Q: The target is a MarR family transcriptional regulator from Pseudomonadota, and the binder is a 64-residue minibinder. How does the starting design sit?

Target: MTLTPNARKWQDSDARARTLRELVEMSMESKLAADALVALRQIIRATDMDGRQLAKQTGLTTSQLVVMQLLKRSPGLTITKLAERVSLRQATVTALIDKLESRSLVQRKRSDLDRRRVELYLTEEGSAMIEAAPTILQERFIVQFDQLEDWEQSFILAALQRVASMLDAGELDASPVLSVGALDRTEKHQPH

Starting design: DDDDDDFSERFQRGSDAFVLRYDETGDFDSARRAFLEEAGLDPDSPEAELFLLVFILKFFFLNV

Predicted structure:
Amino acid sequence: MTLTPNARKWQDSDARARTLRELVEMSMESKLAADALVALRQIIRATDMDGRQLAKQTGLTTSQLVVMQLLKRSPGLTITKLAERVSLRQATVTALIDKLESRSLVQRKRSDLDRRRVELYLTEEGSAMIEAAPTILQERFIVQFDQLEDWEQSFILAALQRVASMLDAGELDASPVLSVGALDRTEKHQPH
Amino acid sequence: DDDDDDFSERFQRGSDAFVLRYDETGDFDSARRAFLEEAGLDPDSPEAELFLLVFILKFFFLNV
Repeated sequence: MTLTPNARKWQDSDARARTLRELVEMSMESKLAADALVALRQIIRATDMDGRQLAKQTGLTTSQLVVMQLLKRSPGLTITKLAERVSLRQATVTALIDKLESRSLVQRKRSDLDRRRVELYLTEEGSAMIEAAPTILQERFIVQFDQLEDWEQSFILAALQRVASMLDAGELDASPVLSVGALDRTEKHQPH
Repeated sequence: DDDDDDFSERFQRGSDAFVLRYDETGDFDSARRAFLEEAGLDPDSPEAELFLLVFILKFFFLNV
């Protein structure tokens, strides 16, 4: 019974999954780590629910709104550049753009410098939708955040920046095991 | 080379699948399942939930 190609591929993939599962299970057994994960899920869920409310107001999915917000900040992106920004494949971005264009919220324009380059812009209607959406989200956050004491504002900002940095650590070549282990230690706490 | 390149590609495929399914259905649970299937993650495992949280936070929260 020789399972050479399938067994090796399956076993190698399973080994990395097993190691990550063990580390996540250790984190879930820690009361502080479990509470931190609950807090992260609450933040993500609140953000998702706010995005769903904005989508109801605009008739767009949250994914389409993300793309439109990027075009508002960076008019003239190509499909290639936009796909790079959101870390999605061009076909995925093209599908989103096609739906937005069919609703006259985004327009494709050929570049004056290279007629083969197609640049993406919000239309007036698209801009109006995005201006309404970002104002609502930003206004609620600013109102609540401004009511906090200076030390609390600084603490929350530092915590959010640290969490964002921890989540970006996954772009390293190191396995998830090493990334999670490093979270329990400061980067220079134990020199080699 | 390392399996990390293959894993990053699987994570990207999951991200694409999430976005497309969410755009088609407006259903978070359906998009969650599409992500996990394309990333090759066991939906009942703890690591599946962590990777999904990473994707959701990066795409929806940190882009805003």

A: Nothing here is measured: all structures and effects on binding are model predictions. On the binder's first helix, D16 forms a salt bridge with target R89, V19 lies against target L88, T92 and L96, and D23 pairs with target K99. Its second helix brings F28 to target D48. Its third helix lays L53 and I56 on target I44, and F59, F60 and F61 on target V66, T62 and T47, respectively.

Q: What happens with D4S and V64Q, near opposite ends of the binder?

A: Predicted affinity is about the same, so neither is kept. Position 4 has no steady contact before or after. The backbone hydrogen bond from position 64 to target R73 fades to a marginal contact as the binder repositions, suggesting that bond is dispensable.

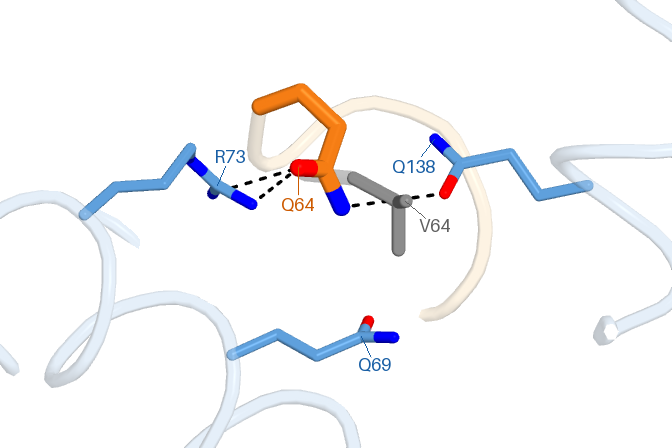
V64Q near target Q69, R73 and Q138, with the old binder overlaid on the new pose; the old side chain is gray, the new one orange and target residues blue. Dashes in these pictures mark polar contacts in a single prediction; the text goes by what most predictions agree on, which may be fewer bonds.

Q: And F28R in the second helix, with E47P in the third?

A: The pair comes out behind in the prediction. Arginine adds a salt bridge to target D48, which the ring only leaned on, while position 47 stays off the target and the binder shifts. Losing the ring or putting proline in a helix could each be costly, and this step cannot separate them.

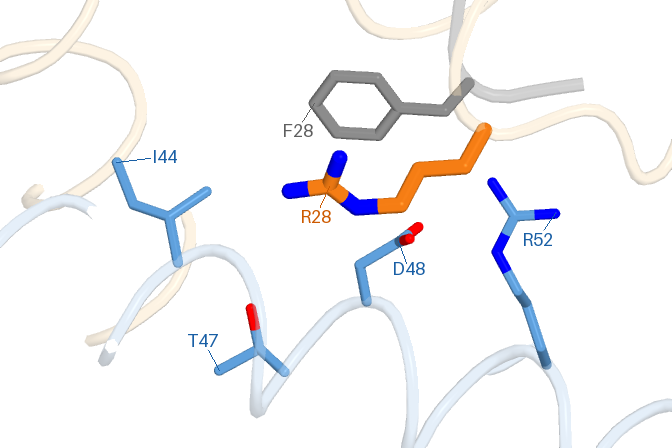
F28R with target I44, T47, D48 and R52.

Q: What about D4L alone?

A: The modelled interaction is essentially unchanged. The binder moves, and leucine only grazes target E171, probably too exposed to bury much greasy surface. The starting sequence remains the working design.

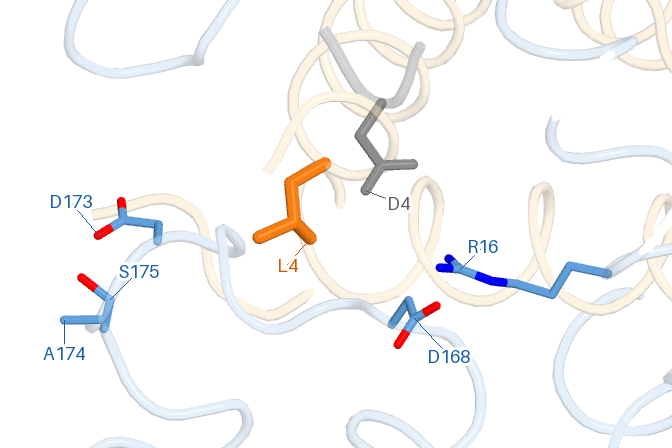
D4L with target R16, D168, D173, A174 and S175.

Q: How do L20Q and Y22F fare, both in the first helix?

A: This version is predicted to bind worse. Position 20 trades nonpolar contact with target T92 for a hydrogen bond, and F22 settles onto target T61 and T62, which tyrosine only skimmed. The pose also moves. The new contacts apparently fail to repay what is lost, though neither change can be singled out.

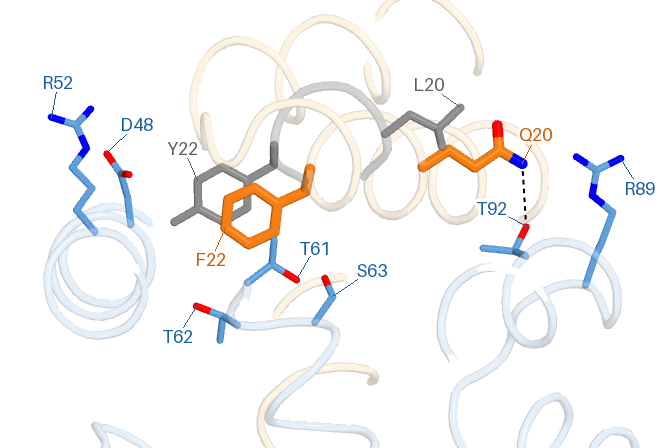
L20Q and Y22F with target T61, T62, R89 and T92.

Q: What does E49L do in the third helix?

A: Predicted affinity increases, and this becomes the working design. Glutamate formed a salt bridge with target R41; leucine still lies along that arginine and also reaches target L37. Binder P46 meets the same leucine, while binder F7 and F11 gain target L167 and L172. Covering nonpolar surface seems worth more here than a charge pair that water can compete for.

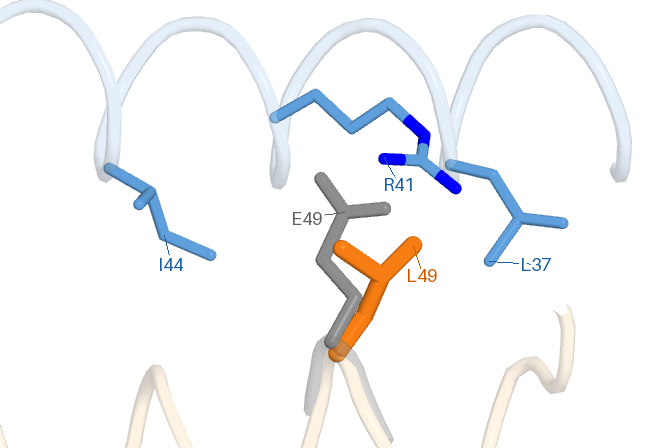
E49L with target L37, R41 and I44, the old binder overlaid on the new pose.

Q: And L52Q, a turn further along?

A: The prediction comes out about level, so leucine stays. It rests against target I44, which glutamine only brushes, while binder N63 picks up target V86. A neutral side chain of similar size appears tolerable here.

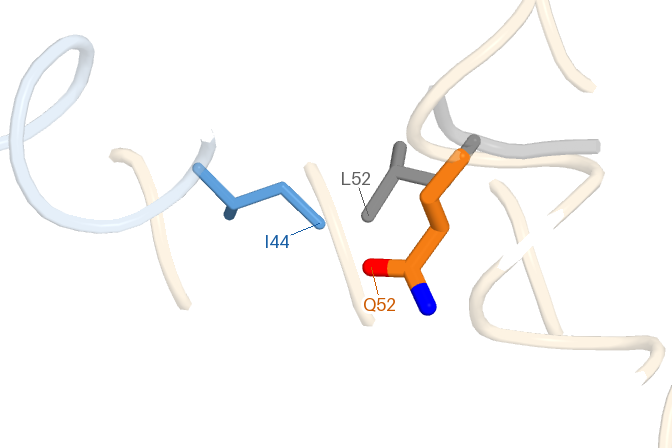
L52Q beside target I44.

Q: What about Q12D in the first helix?

A: The modelled interaction gets weaker. Glutamine hydrogen bonds to the backbone of target S87 and lies against target R89, but aspartate holds no steady contact. It is shorter and lacks the amide donor, which probably explains the loss. Binder F7 and F11 also let go of target L172.

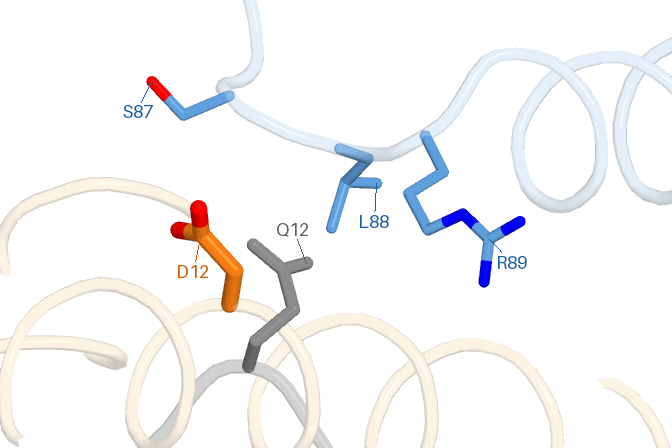
Q12D with target S87, L88 and R89.

Q: How does L52K fare?

A: It comes out far behind in the prediction. Leucine lay against target I44; with lysine, no reliable pose emerges, so there are no new contacts to read. Since glutamine is tolerated, a charge beside this nonpolar patch is a plausible cause.

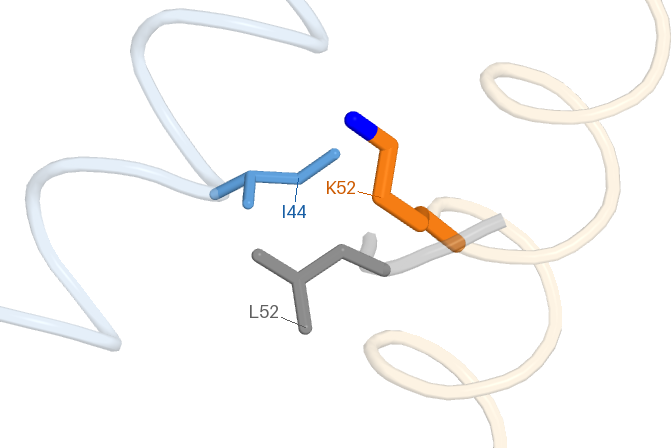
L52K beside target I44.

Q: What about F7T in the first helix, with L62M near the C terminus?

A: Together they are expected to make a stronger binder, and both join the working design. Threonine keeps only a light touch on target L167 and D168, where the ring covered L167 and L172. Position 62 leaves target R85, V86 and P176 for V177. Meanwhile, binder F60 gains a backbone hydrogen bond to target Q138, and binder F61 reaches target F141. Better seating of the third helix may be the benefit, but neither change can take the credit alone.

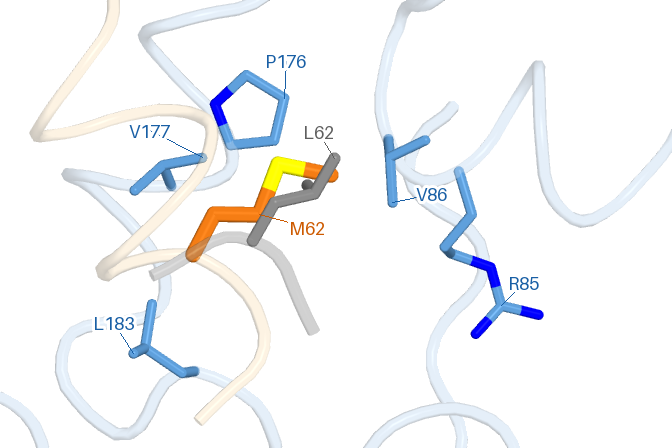
L62M with target R85, V86, P176, V177 and L183.

Q: And Q12R with F59I?

A: Predicted affinity decreases sharply. Arginine lies against target R89 but loses the hydrogen bond to the target's S87 backbone. F59 spanned target S63, V66, V86 and L88, whereas isoleucine only skims the valines, probably too small to fill that space. Either loss could contribute.

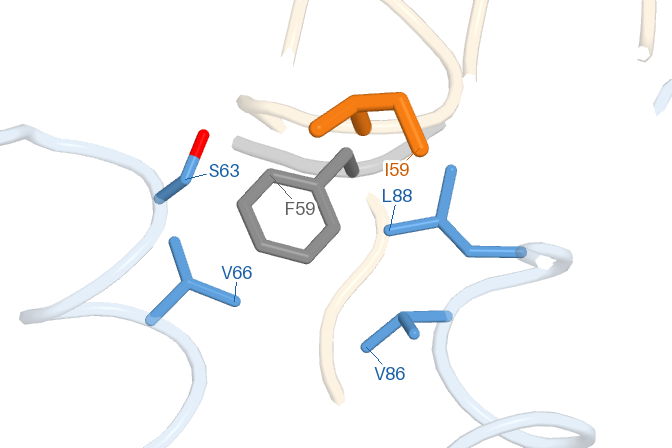
F59I with target S63, V66, V86 and L88.

Q: What happens with Q12I and F60Y?

A: The result is predicted to bind worse. Isoleucine touches target R89, but its side chain cannot hydrogen bond to target S87. Tyrosine gains a hydrogen bond to target S63 and contact with V66, while giving up target T47 and the backbone bond to Q138. The blame cannot be divided between the changes.

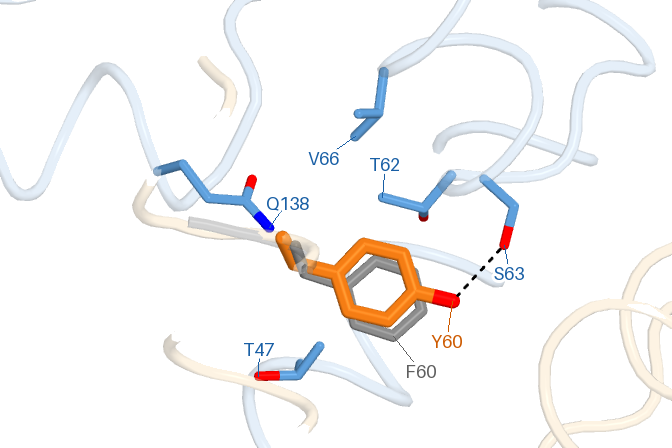
F60Y with target T47, T62, S63, V66 and Q138.

Q: What about F28Y alone?

A: The modelled interaction weakens. Phenylalanine touches target I44 and D48 in the working design, and tyrosine keeps only D48. The hydroxyl may draw the ring away from the nonpolar surface. The earlier arginine variant is also consistent with a preference for a plain hydrophobic ring.

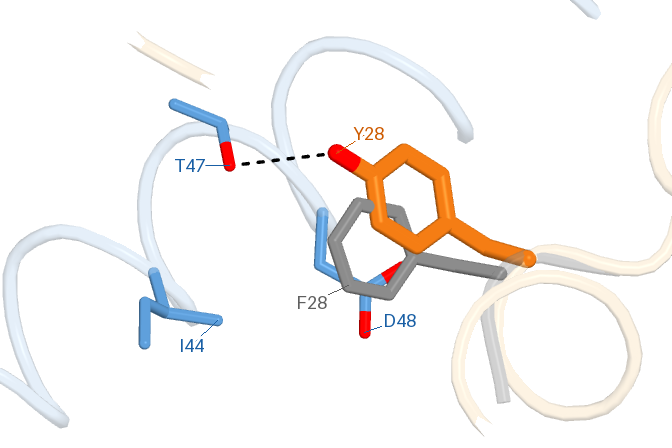
F28Y with target I44, T47 and D48.

Q: And L50K in the third helix?

A: It is expected to be a weaker binder. Lysine forms a salt bridge with target D168 and a hydrogen bond to the target's L167 backbone, but abandons leucine's contact with target L40. Binder L49, F51 and L53 also lose target L37, L167 and I43, respectively. The polar gains seem to come at the expense of a whole hydrophobic patch.

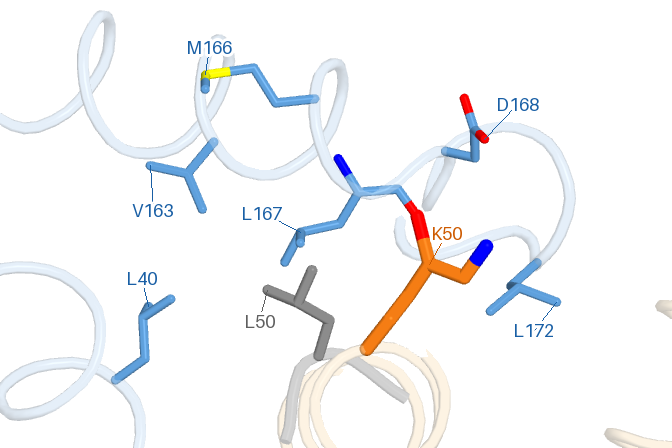
L50K with target L40, L167, D168 and L172.

Q: What if F28Y comes with Q12L?

A: That combination is predicted to bind far worse. Tyrosine again loses target I44, and leucine merely grazes target S87, with no hydrogen bond. Binder F61 also leaves target F141. The drop exceeds that for F28Y alone, suggesting Q12L adds a cost of its own.

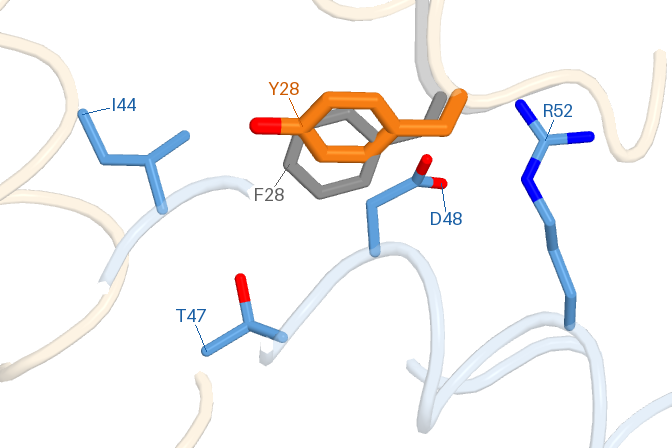
F28Y with target I44, T47, D48 and R52.

Q: How about V19Y in the first helix, with G26T in the following loop?

A: Predicted affinity decreases greatly. Valine nestled among target L88, T92 and L96, and glycine lightly touched target T61, but the variant has no dependable pose. Tyrosine may be too bulky, or threonine may strain a turn suited to glycine; the contacts cannot decide.

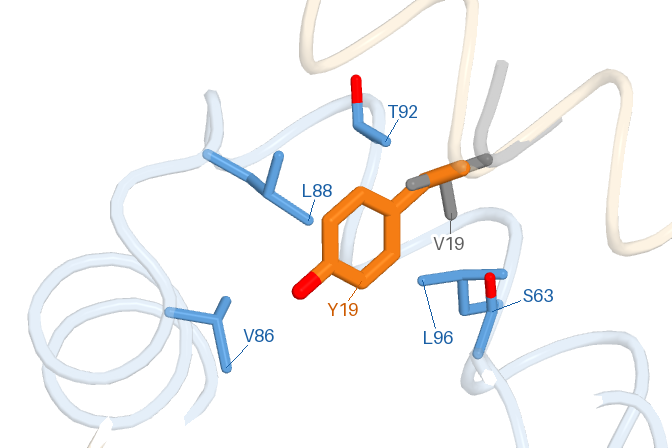
V19Y with target S63, V86, L88, T92 and L96.

Q: What does E24K do, near the end of the first helix?

A: Predicted binding is about the same, and the change is not kept. The binder shifts, but both side chains only brush target K99, probably too loosely for the charge reversal to matter.

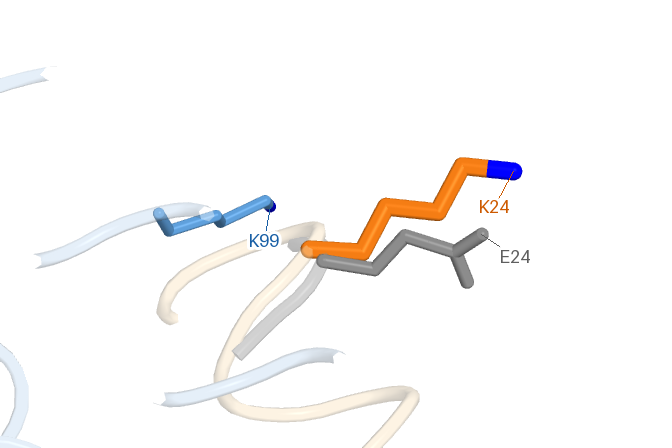
E24K beside target K99.

Q: And its neighbor, D23N?

A: It comes out ahead in the prediction and joins the working design. Asparagine keeps the hydrogen bond to target Q64 and contact with target L96 and K99. It gives up the salt bridge and backbone bond to K99, but hydrogen bonds to the backbone of target A95, plausibly because an amide can donate where a carboxylate cannot. Binder D29 also gains a salt bridge with target R52.

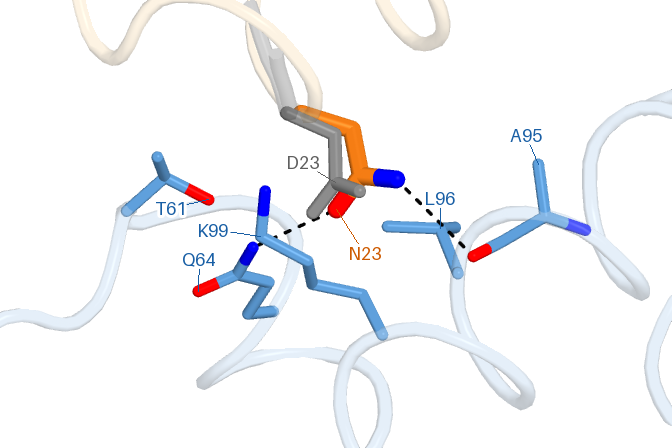
D23N with target T61, Q64, A95, L96 and K99.

Q: What about L52F?

A: Predicted affinity decreases, so leucine stays. The ring still meets target I44, but binder I56 loses that residue and binder F28 loses target T47, despite new contacts elsewhere. Extra bulk may crowd its neighbors. Taken with glutamine and lysine, this suggests a position suited to moderate size and no charge.

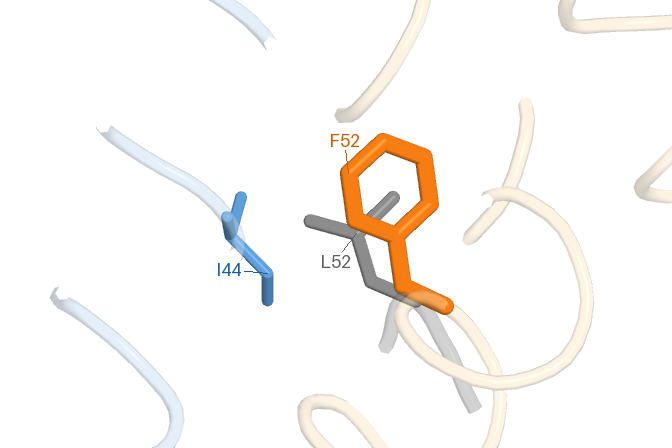
L52F beside target I44.

Q: Which design is best overall?

A: The one carrying E49L, F7T, L62M and D23N. It is predicted to bind far better than the start, with a confidently modelled interface.

Final design: DDDDDDTSERFQRGSDAFVLRYNETGDFDSARRAFLEEAGLDPDSPEALLFLLVFILKFFFMNV

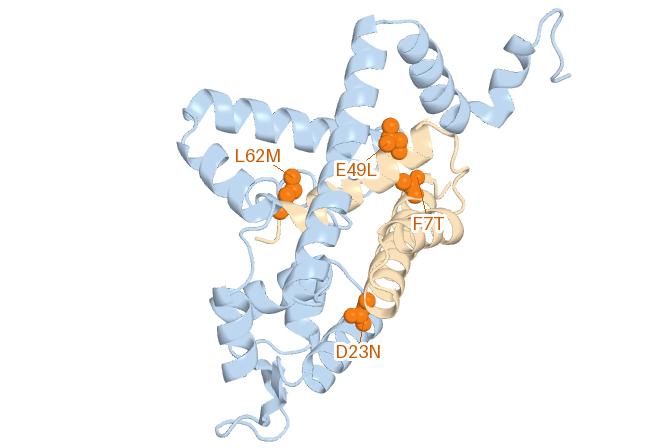
The final complex, with the target pale blue, the binder pale orange and side chains that differ from the start as orange spheres.

Q: What does this target want from a binder?

A: The predictions favor a hydrophobic third helix, with binder L49 against target L37 and R41, L50 against target L40 and L167, and a medium-sized, uncharged residue at 52 beside target I44. Binder F28, on the second helix, covers target I44 too and does better without a hydroxyl. Binder F59, F60 and F61 spread over target V66, V86, T62 and F141, though the evidence for keeping the first two comes from paired changes and F61 is untested.

On the first helix, the predictions favor amides that reach the target's backbone: binder Q12 to target S87, and binder N23 to target A95. Between them, binder D16 pairs with target R89 and binder V19 fits against target L88 and L96, although neither is tested alone. Binder positions 4, 24 and 64 appear forgiving.

The predictions argue against lysine at 50 or 52, a large ring at 52, replacing Q12, and trading hydrophobic contact for a salt bridge.